Side-chain changes in a nanobody designed against ribosomal protein bL17

Target, large ribosomal subunit protein bL17: MRHRCKVPQLGLPADQRKALLRSLATQLILHGQITTTLAKAKAVRAEVDHIITLAKDGSLSARRQAMGYIYDKQLVHALFEGAQARYGNRNGGYTRVVRTLRRRGDNAPMAIIELM

Starting nanobody (VHH): QVQLQESGGGLVQPGGSLRLSCAASGFTFSDYSMYWVRQAPEKGLEWVSTIYKNGDWTYYKDSVKGRFTVSRDNAKNTLYLQMNSLKPEDAAQYYCARYADVEGEFTYRGQGTQVTVSS

Predicted complex (target, then binder):
């Protein structure tokens, strides 16, 4: 009964999933684009859109929140300095996911996710 | 076939300058962010700098910020690293790299160019 509640499952794989998403978001901002599985690209898209929304806000609270998520402080500073110029005319949709060929070996669906 | 060829390394005194170049071919250069990484003897690869595909954002390792400048010329398919105020700790084999693939990997790099700083 308890494991069938609408309350999210706790513990297992949530901590590992969060660490993975933080790493992918950091890499996406560092590189401007990454190639990963379609599932991972969709999951990290929401996180990065949120981080960019924080960067457009630009407040100290928003910066502290982004610093708590993105591992590289210099990336956060660079993102916050450029966000209005790059994204000021856009409300949402700061990333694009484009499907690519499936990965050999395991036939995983793959995608490129990139910053707009 | 992705090809990257670094050049411009050499021997320089501390405080000196070098400009590295990386000629790219075999892919649409303007579609990809580019990187400089380096490797000193008995050390792993160390990220130095990133430049976005349009050249609009650049990032640097703290120890080189203010001394190194990454740039690109997409019309010539060439990546550059201007290195000023060189220190002995900057001595390494320098590689340009393209992030192409599975998260976190520098999948393509050239043969590198050696930078030596001797006092």
């Amino acid at each position: 009964m308890r494991h069938r509640c609408k309350v999210p499952q706790l513990g297992l794989p949530a901590d590992q999933r969060k660490a993975l998403l933080r790493s992918l978001a950091t890499q996406l901002i560092l590189h401007g684009q990454i190639t990963t599985t379609l599932a991972k690209a969709k999951a990290v898209r929401a996180e990065v859109d949120h981080i960019i929304t924080l960067a457009k806000d630009g407040s100290l609270s928003a910066r502290r929140q982004a610093m708590g998520y993105i591992y590289d402080k210099q990336l956060v500073h660079a993102l916050f300095e450029g966000a209005q110029a790059r994204y000021g005319n856009r409300n949402g949709g700061y990333t694009r996911v484009v499907r690519t060929l499936r990965r050999r070996g395991d036939n995983a669906p793959m995608a490129i996710i990139e910053l707009m | 076939q992705v090809q990257l060829q670094e050049s411009g390394g050499g021997l320089v005194q501390p405080g000196g300058s070098l400009r590295l170049s990386c000629a790219a071919s075999g892919f649409t250069f303007s579609d990809y962010s580019m990187y400089w990484v380096r490797q000193a003897p008995e050390k792993g690869l160390e990220w130095v700098s990133t430049i976005y595909k349009n050249g609009d954002w650049t990032y640097y390792k703290d120890s080189v910020k203010g001394r190194f400048t990454v740039s690109r010329d997409n019309a010539k398919n060439t990546l550059y690293l201007q290195m000023n105020s060189l220190k002995p700790e900057d001595a390494a084999q320098y590689y340009c790299a393209r992030y192409a693939d599975v998260e976190g990997e520098f999948t393509y790099r050239g043969q590198g160019t050696q930078v030596t700083v001797s006092s």

The site centers on target residues I29 to T36, where a helix ends, turns at G32 and continues as a strand. The binder's CDR1 and framework meet the helix end, and CDR3 follows the strand. CDR2 covers the turn and reaches the target's helical surface from L75 to R86, as well as E114 and L115.

All structures and shifts in binding described here come from computation, and none is measured. Numbering is sequential along each chain and follows no antibody scheme. Each mutant is compared with the parent sequence, meaning the best design up to that point.

(1) Y99S/E103N alters CDR3, where Y99 rests against target H31, Q33 and I34, and E103 touches target L24, hydrogen-bonds to T35 and T36, and forms a salt bridge with K40. Predicted affinity is about maintained, and the parent sequence stays. S99 keeps only the H31 contact, and N103 has no stable partner. The contacts do not explain why these losses cost so little.

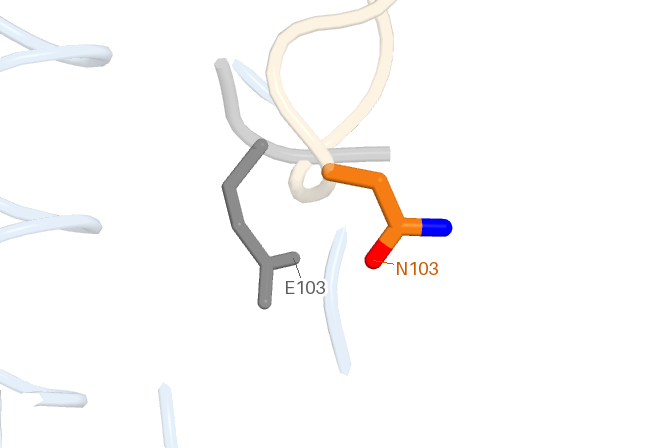
E103N with the old binder laid onto the new pose, old side chain gray and new orange; target residues, blue in other close-ups, are too distant to be drawn. Here and below, any dashes link polar atoms that lie close in one sampled model; only those that persist from model to model count as bonds in the text.

(2) Y59H replaces a CDR2 tyrosine that hydrogen-bonds to the backbone of target I29 and lies against I29, L75 and A78. The mutant ends up a weaker binder in the prediction and is dropped. It cannot be placed reliably on the target. The smaller, more polar histidine probably covers this hydrophobic patch less well.

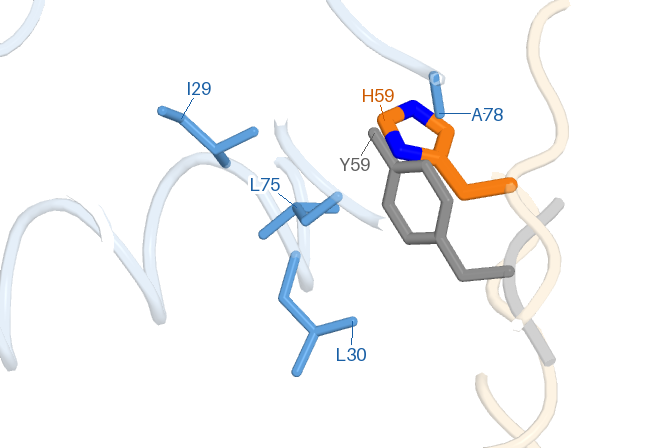
Y59H with target I29, L30, L75 and A78.

(3) K53Y/Y59V changes the same tyrosine together with CDR2 residue K53, which forms a salt bridge with target E114. What follows is an impairment of predicted binding, and neither change is kept. The binding geometry becomes uncertain. Loss of the charge pair and the short reach of valine could each contribute.

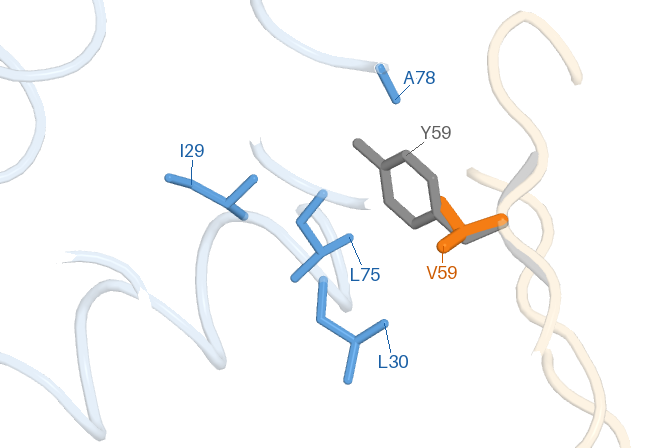
Y59V, laid onto the earlier design's pose, with target I29, L30, L75 and A78.

(4) D56Y/D101S replaces two aspartates: D56 in CDR2 pairs with target R86, and D101 in CDR3 shares a backbone hydrogen bond with target T35. The model indicates a weakened interface, so the parent sequence stands. No dependable pose emerges. Tyrosine cannot supply the charge that complements R86, a plausible cost, although the two changes are not separated.

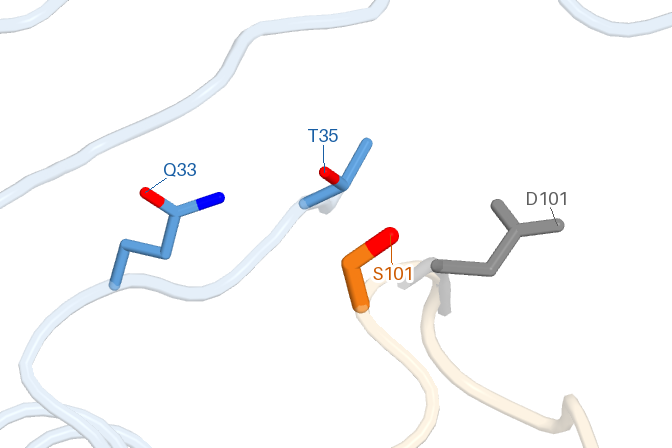
D101S with target Q33 and T35.

(5) D101G removes the side chain from the CDR3 residue whose backbone bonds to target T35. The computed effect on binding is favorable, and this mutant becomes the parent sequence. G101 keeps that bond and makes a further hydrogen bond to T35 from its own backbone. Binder V102 now touches T35 too, and binder K53 gains a hydrogen bond to target Q33. Glycine's conformational freedom may let the loop settle more closely along the strand.

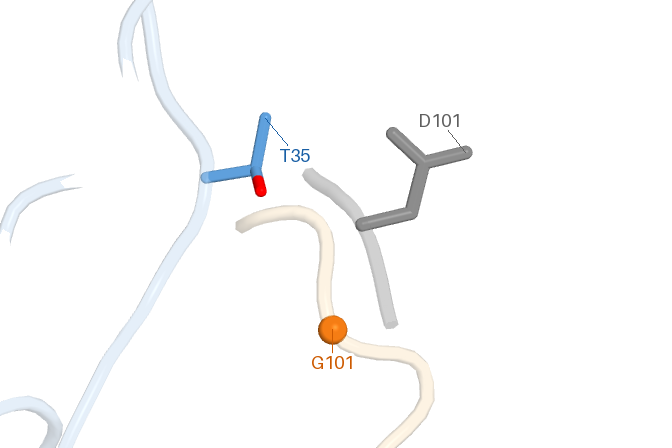
D101G with target T35.

(6) Y99N/A100F changes adjacent CDR3 residues. In the parent sequence, Y99 hydrogen-bonds to target Q27 and touches H31 and I34, while A100 has no lasting contact. Predicted affinity rises, and both changes are carried forward. The pose shifts: N99 only grazes target T35 and I112, whereas F100 lies against H31 and pairs its backbone with that of T35. The backbones of binder D31 and S33 gain hydrogen bonds to target Q33, and framework W47 reaches H31. Binder S33 loses its packing against H31, K53 its bond to Q33, and W57 a contact with target Y87. Moving the aromatic ring one position along may seat the loop better, but neither change can be credited alone.

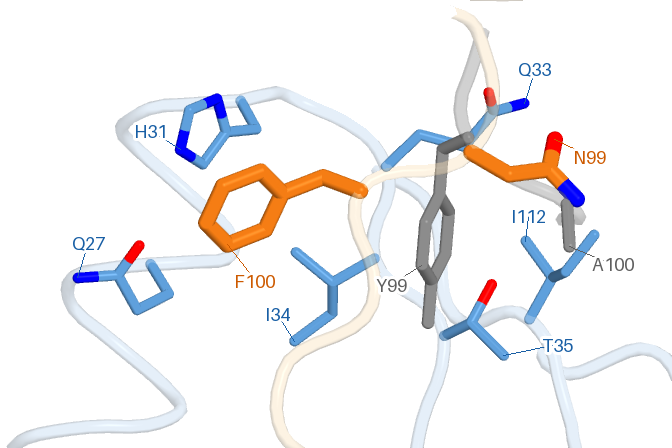
Y99N/A100F, with the old binder laid onto the new pose, beside target Q27, H31, Q33, I34, T35 and I112.

(7) Y52M replaces a CDR2 tyrosine that hydrogen-bonds to the backbone of target I29 and sits against H31, G32, R86 and L115. Predicted affinity worsens sharply, and the change is discarded. The model finds no reliable arrangement for the complex. Methionine is hydrophobic but has neither a flat ring nor a hydroxyl, and the turn likely calls for both.

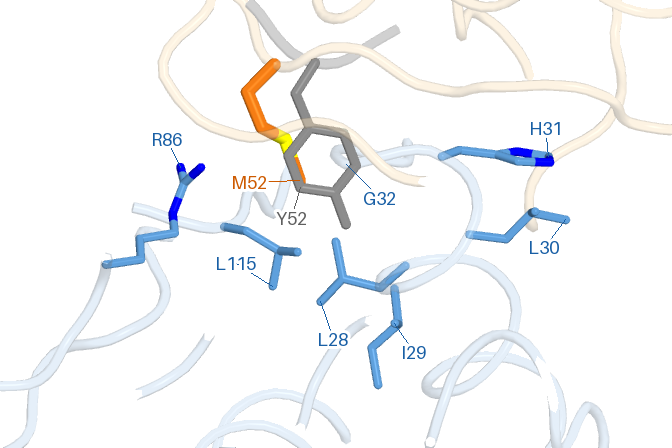
Y52M with target L28 to G32, R86 and L115.

(8) Y52T puts a small hydroxyl-bearing residue in place of the same tyrosine over the target's turn. The result is expected to be a far weaker binder, and Y52 stays. The new contacts cannot be assigned with confidence. Threonine is presumably too short to carry its hydroxyl to the backbone of target I29 or to span the surface that the ring covers.

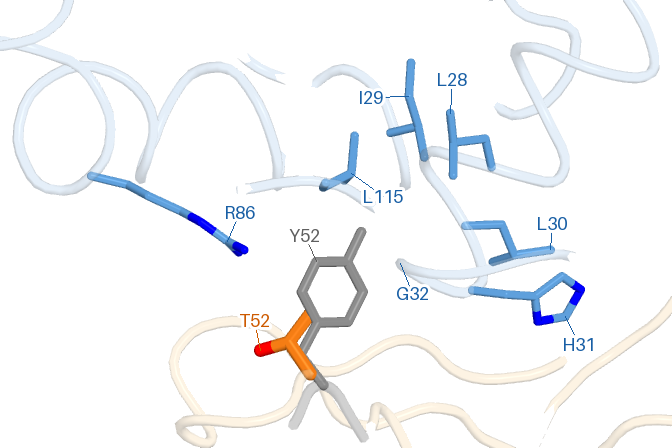
Y52T with target L28 to G32, R86 and L115.

(9) Y52V substitutes a branched aliphatic residue for the ring that contacts target H31, G32, R86 and L115. A large impairment of modelled binding follows, and the parent sequence is retained. The pose is again unresolved. Taken with methionine, valine suggests that hydrophobic character alone is insufficient here.

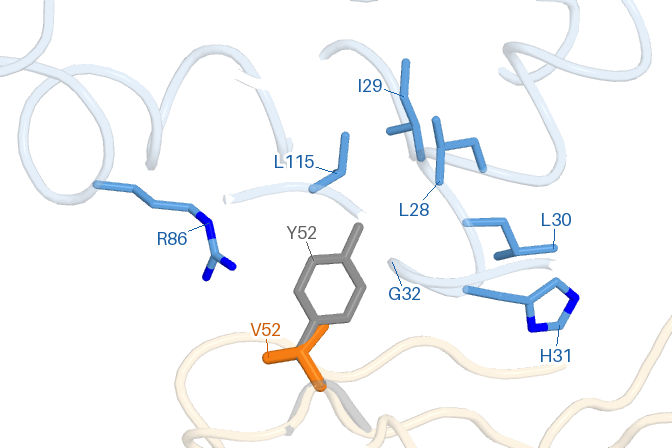
Y52V, laid onto the earlier design's pose, with target L28 to G32, R86 and L115.

(10) K53Y, this time alone, replaces the lysine paired with target E114. According to the model, the interface weakens greatly, and the change is not kept. No trustworthy pose is available. A bulky neutral ring cannot form the salt bridge, so the likely preference is for a flexible, positive side chain. This also fits the result for mutant 3.

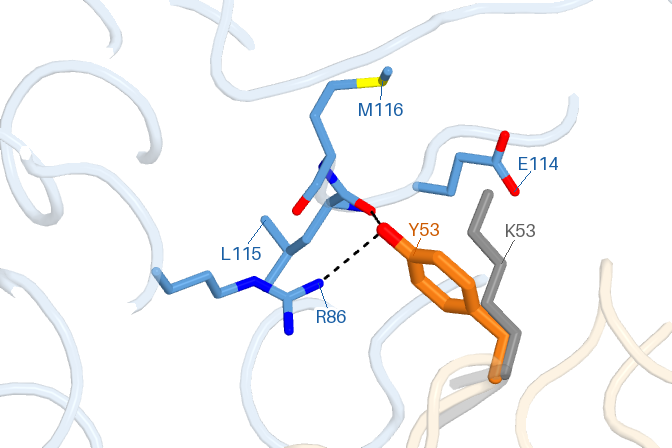
K53Y with target R86, E114, L115 and M116.

(11) F100T changes the CDR3 residue that covers target H31 and pairs with the backbone of T35. The predicted effect on binding is strongly unfavorable, so F100 remains. T100 makes no persistent contact. Binder E103 gains contact with target T36, but binder D31, V102 and E105 lose their polar links to target Q33, T35 and R103, respectively. The phenyl ring appears to anchor CDR3, supporting contacts well beyond its own.

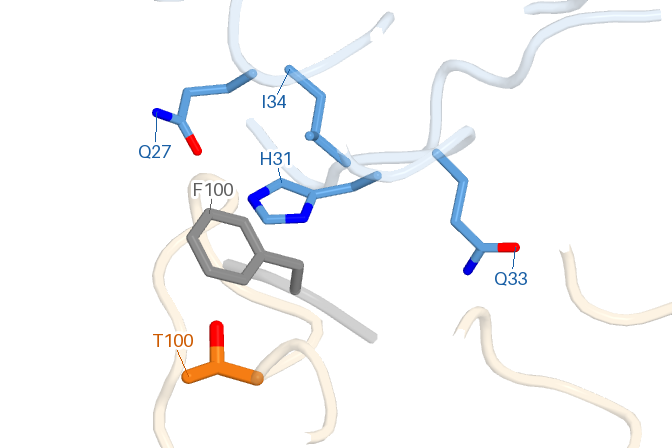
F100T with target Q27, H31, Q33 and I34.

(12) Y32N/Y52Q replaces CDR1 residue Y32, which just brushes target Q33, along with the tyrosine over the turn. Computed affinity falls steeply, and both changes are dropped. N32 remains marginal. Q52 keeps the bond to the target I29 backbone, touches H31 and G32, and hydrogen-bonds to R86, but no longer reaches L115. The salt bridges from binder D56 and E105 to target R86 and R103 disappear, as does the bond from binder D31 to Q33. The other substitutions at 52 make loss of that ring the likelier cause, though Y32N may contribute.

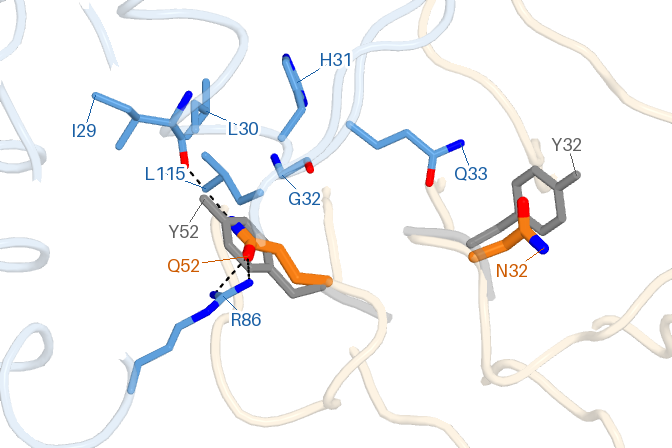
Y32N/Y52Q with target I29 to Q33, R86 and L115.

(13) S33N enlarges a CDR1 serine that hydrogen-bonds to the backbone of target H31 and, through its own backbone, to Q33. Modelled affinity is much worse, and the serine is retained. N33 keeps only the H31 bond. Binder Y35, Y52 and E103 gain hydrogen bonds to target H31, G32 and T36, respectively, while binder D31, K53 and E105 lose their links to target Q33, E114 and M110. The larger amide probably disturbs a close fit, and the added bonds do not appear to compensate.

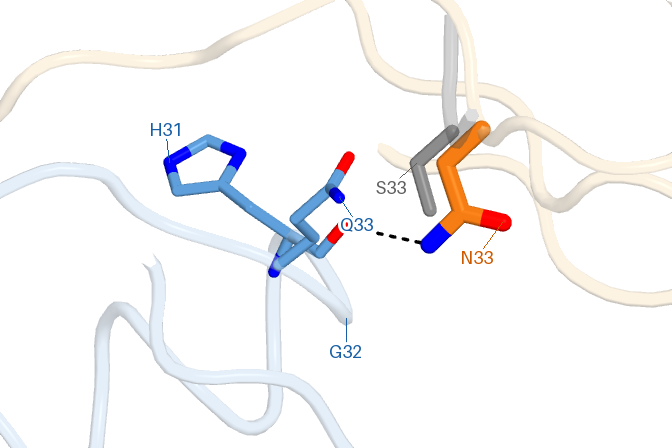
S33N with target H31, G32 and Q33.

(14) Y59K changes a tyrosine that now rests on target L30 and L75. The mutant comes out a weaker binder in the model and is set aside. K59 touches the same residues, and binder V102 gains contact with target T36, so the contacts do not account for the decline. A flexible, charged chain may suit these leucines less well than a broad ring.

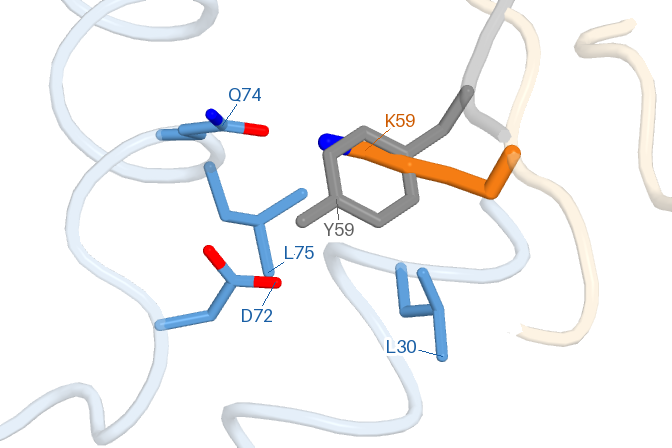
Y59K with target L30, D72, Q74 and L75.

(15) W57M replaces a CDR2 tryptophan lying against target L79. Predicted binding is enhanced, and the change enters the parent sequence. M57 contacts the neighboring target residue A78 instead. A slimmer, flexible hydrophobic chain may fit this helix face more easily than the rigid indole, although the exchange of contacts alone does not establish why.

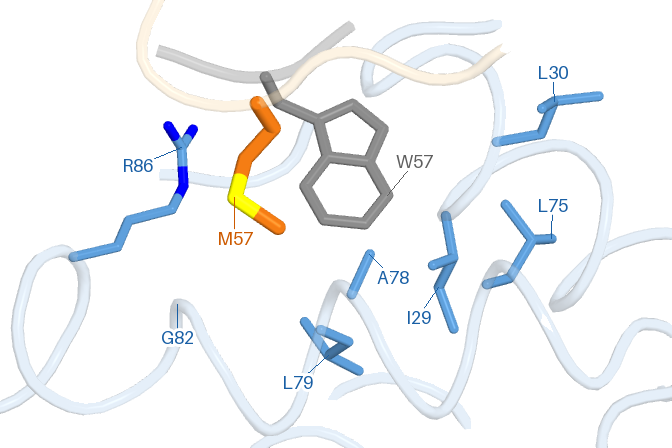
W57M with target I29, L30, L75, A78, L79, G82 and R86.

(16) S33N recurs with M57 in place, where the serine still bonds to target H31 and Q33. The model reports a much weaker interface, and the parent sequence is unchanged. N33 holds the H31 backbone, and binder Y35 gains contacts with H31 and Q33. Binder E103 loses its packing against target K40, and binder K53 is no longer close to the like charge of target R96. As in mutant 13, the backbone bonds from binder positions 31 and 33 to Q33 are lost, which points to a displaced CDR1 as the shared cause.

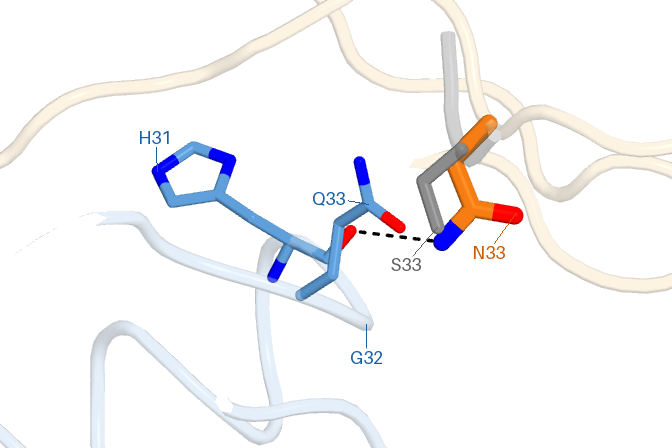
S33N in the M57 background, with target H31, G32 and Q33.

(17) G101T adds a branched side chain to a CDR3 position that now makes only glancing contact with target T35. Predicted affinity falls, and glycine is kept. T101 touches T35 just as lightly. Binder Y35 gains contact with target H31, while binder E103 loses its packing and salt bridge with target K40. Mutant 1 loses that bridge without a net penalty, so a restricted loop conformation may be the better explanation, in keeping with the advantage of glycine over aspartate.

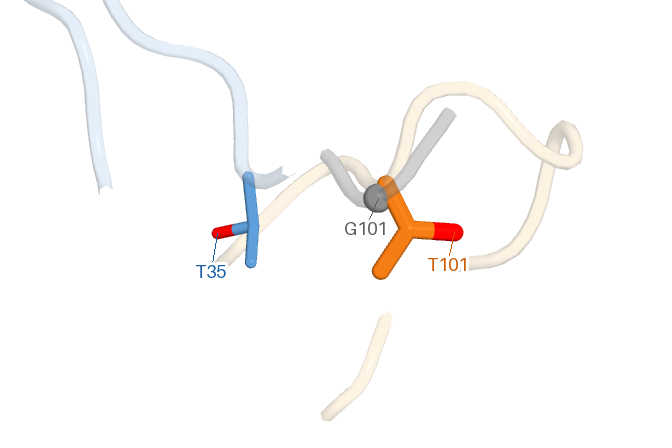
G101T with target T35.

The best design overall is mutant 15, which carries W57M/Y99N/A100F/D101G. It is predicted to bind far better than the starting nanobody, and its interface is modelled with moderate confidence.

Final sequence: QVQLQESGGGLVQPGGSLRLSCAASGFTFSDYSMYWVRQAPEKGLEWVSTIYKNGDMTYYKDSVKGRFTVSRDNAKNTLYLQMNSLKPEDAAQYYCARNFGVEGEFTYRGQGTQVTVSS

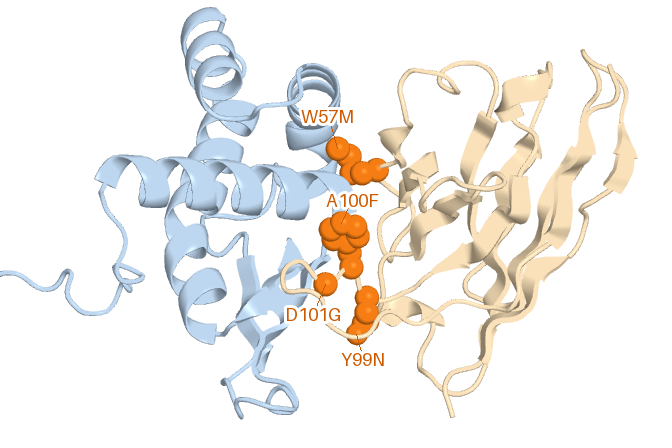
The whole final complex, with the target pale blue, the binder pale orange and the side chains that differ from the start as orange spheres.

The predictions favor a binder that surrounds target H31 and the adjoining turn with aromatic rings. Tyrosine at binder position 52 combines broad contact with a hydrogen bond to the target I29 backbone, and phenylalanine at 100, introduced together with asparagine at 99, covers H31 from CDR3. Binder W47 and T50 also contact H31 but are untested. Along the target strand, the preference is for backbone hydrogen bonds to Q33 and T35, apparently helped by a small serine at binder position 33 and glycine at 101.

On the target's helical surface, the predictions favor tyrosine at binder position 59 and methionine over tryptophan at 57. They also favor lysine at 53 opposite target E114 and, less certainly, aspartate at 56 opposite target R86. The changes to avoid are non-aromatic residues at 52 or 100, smaller or charged replacements at 59, a neutral ring at 53, and added bulk at 33 or 101, even where the substitution brings new contacts elsewhere.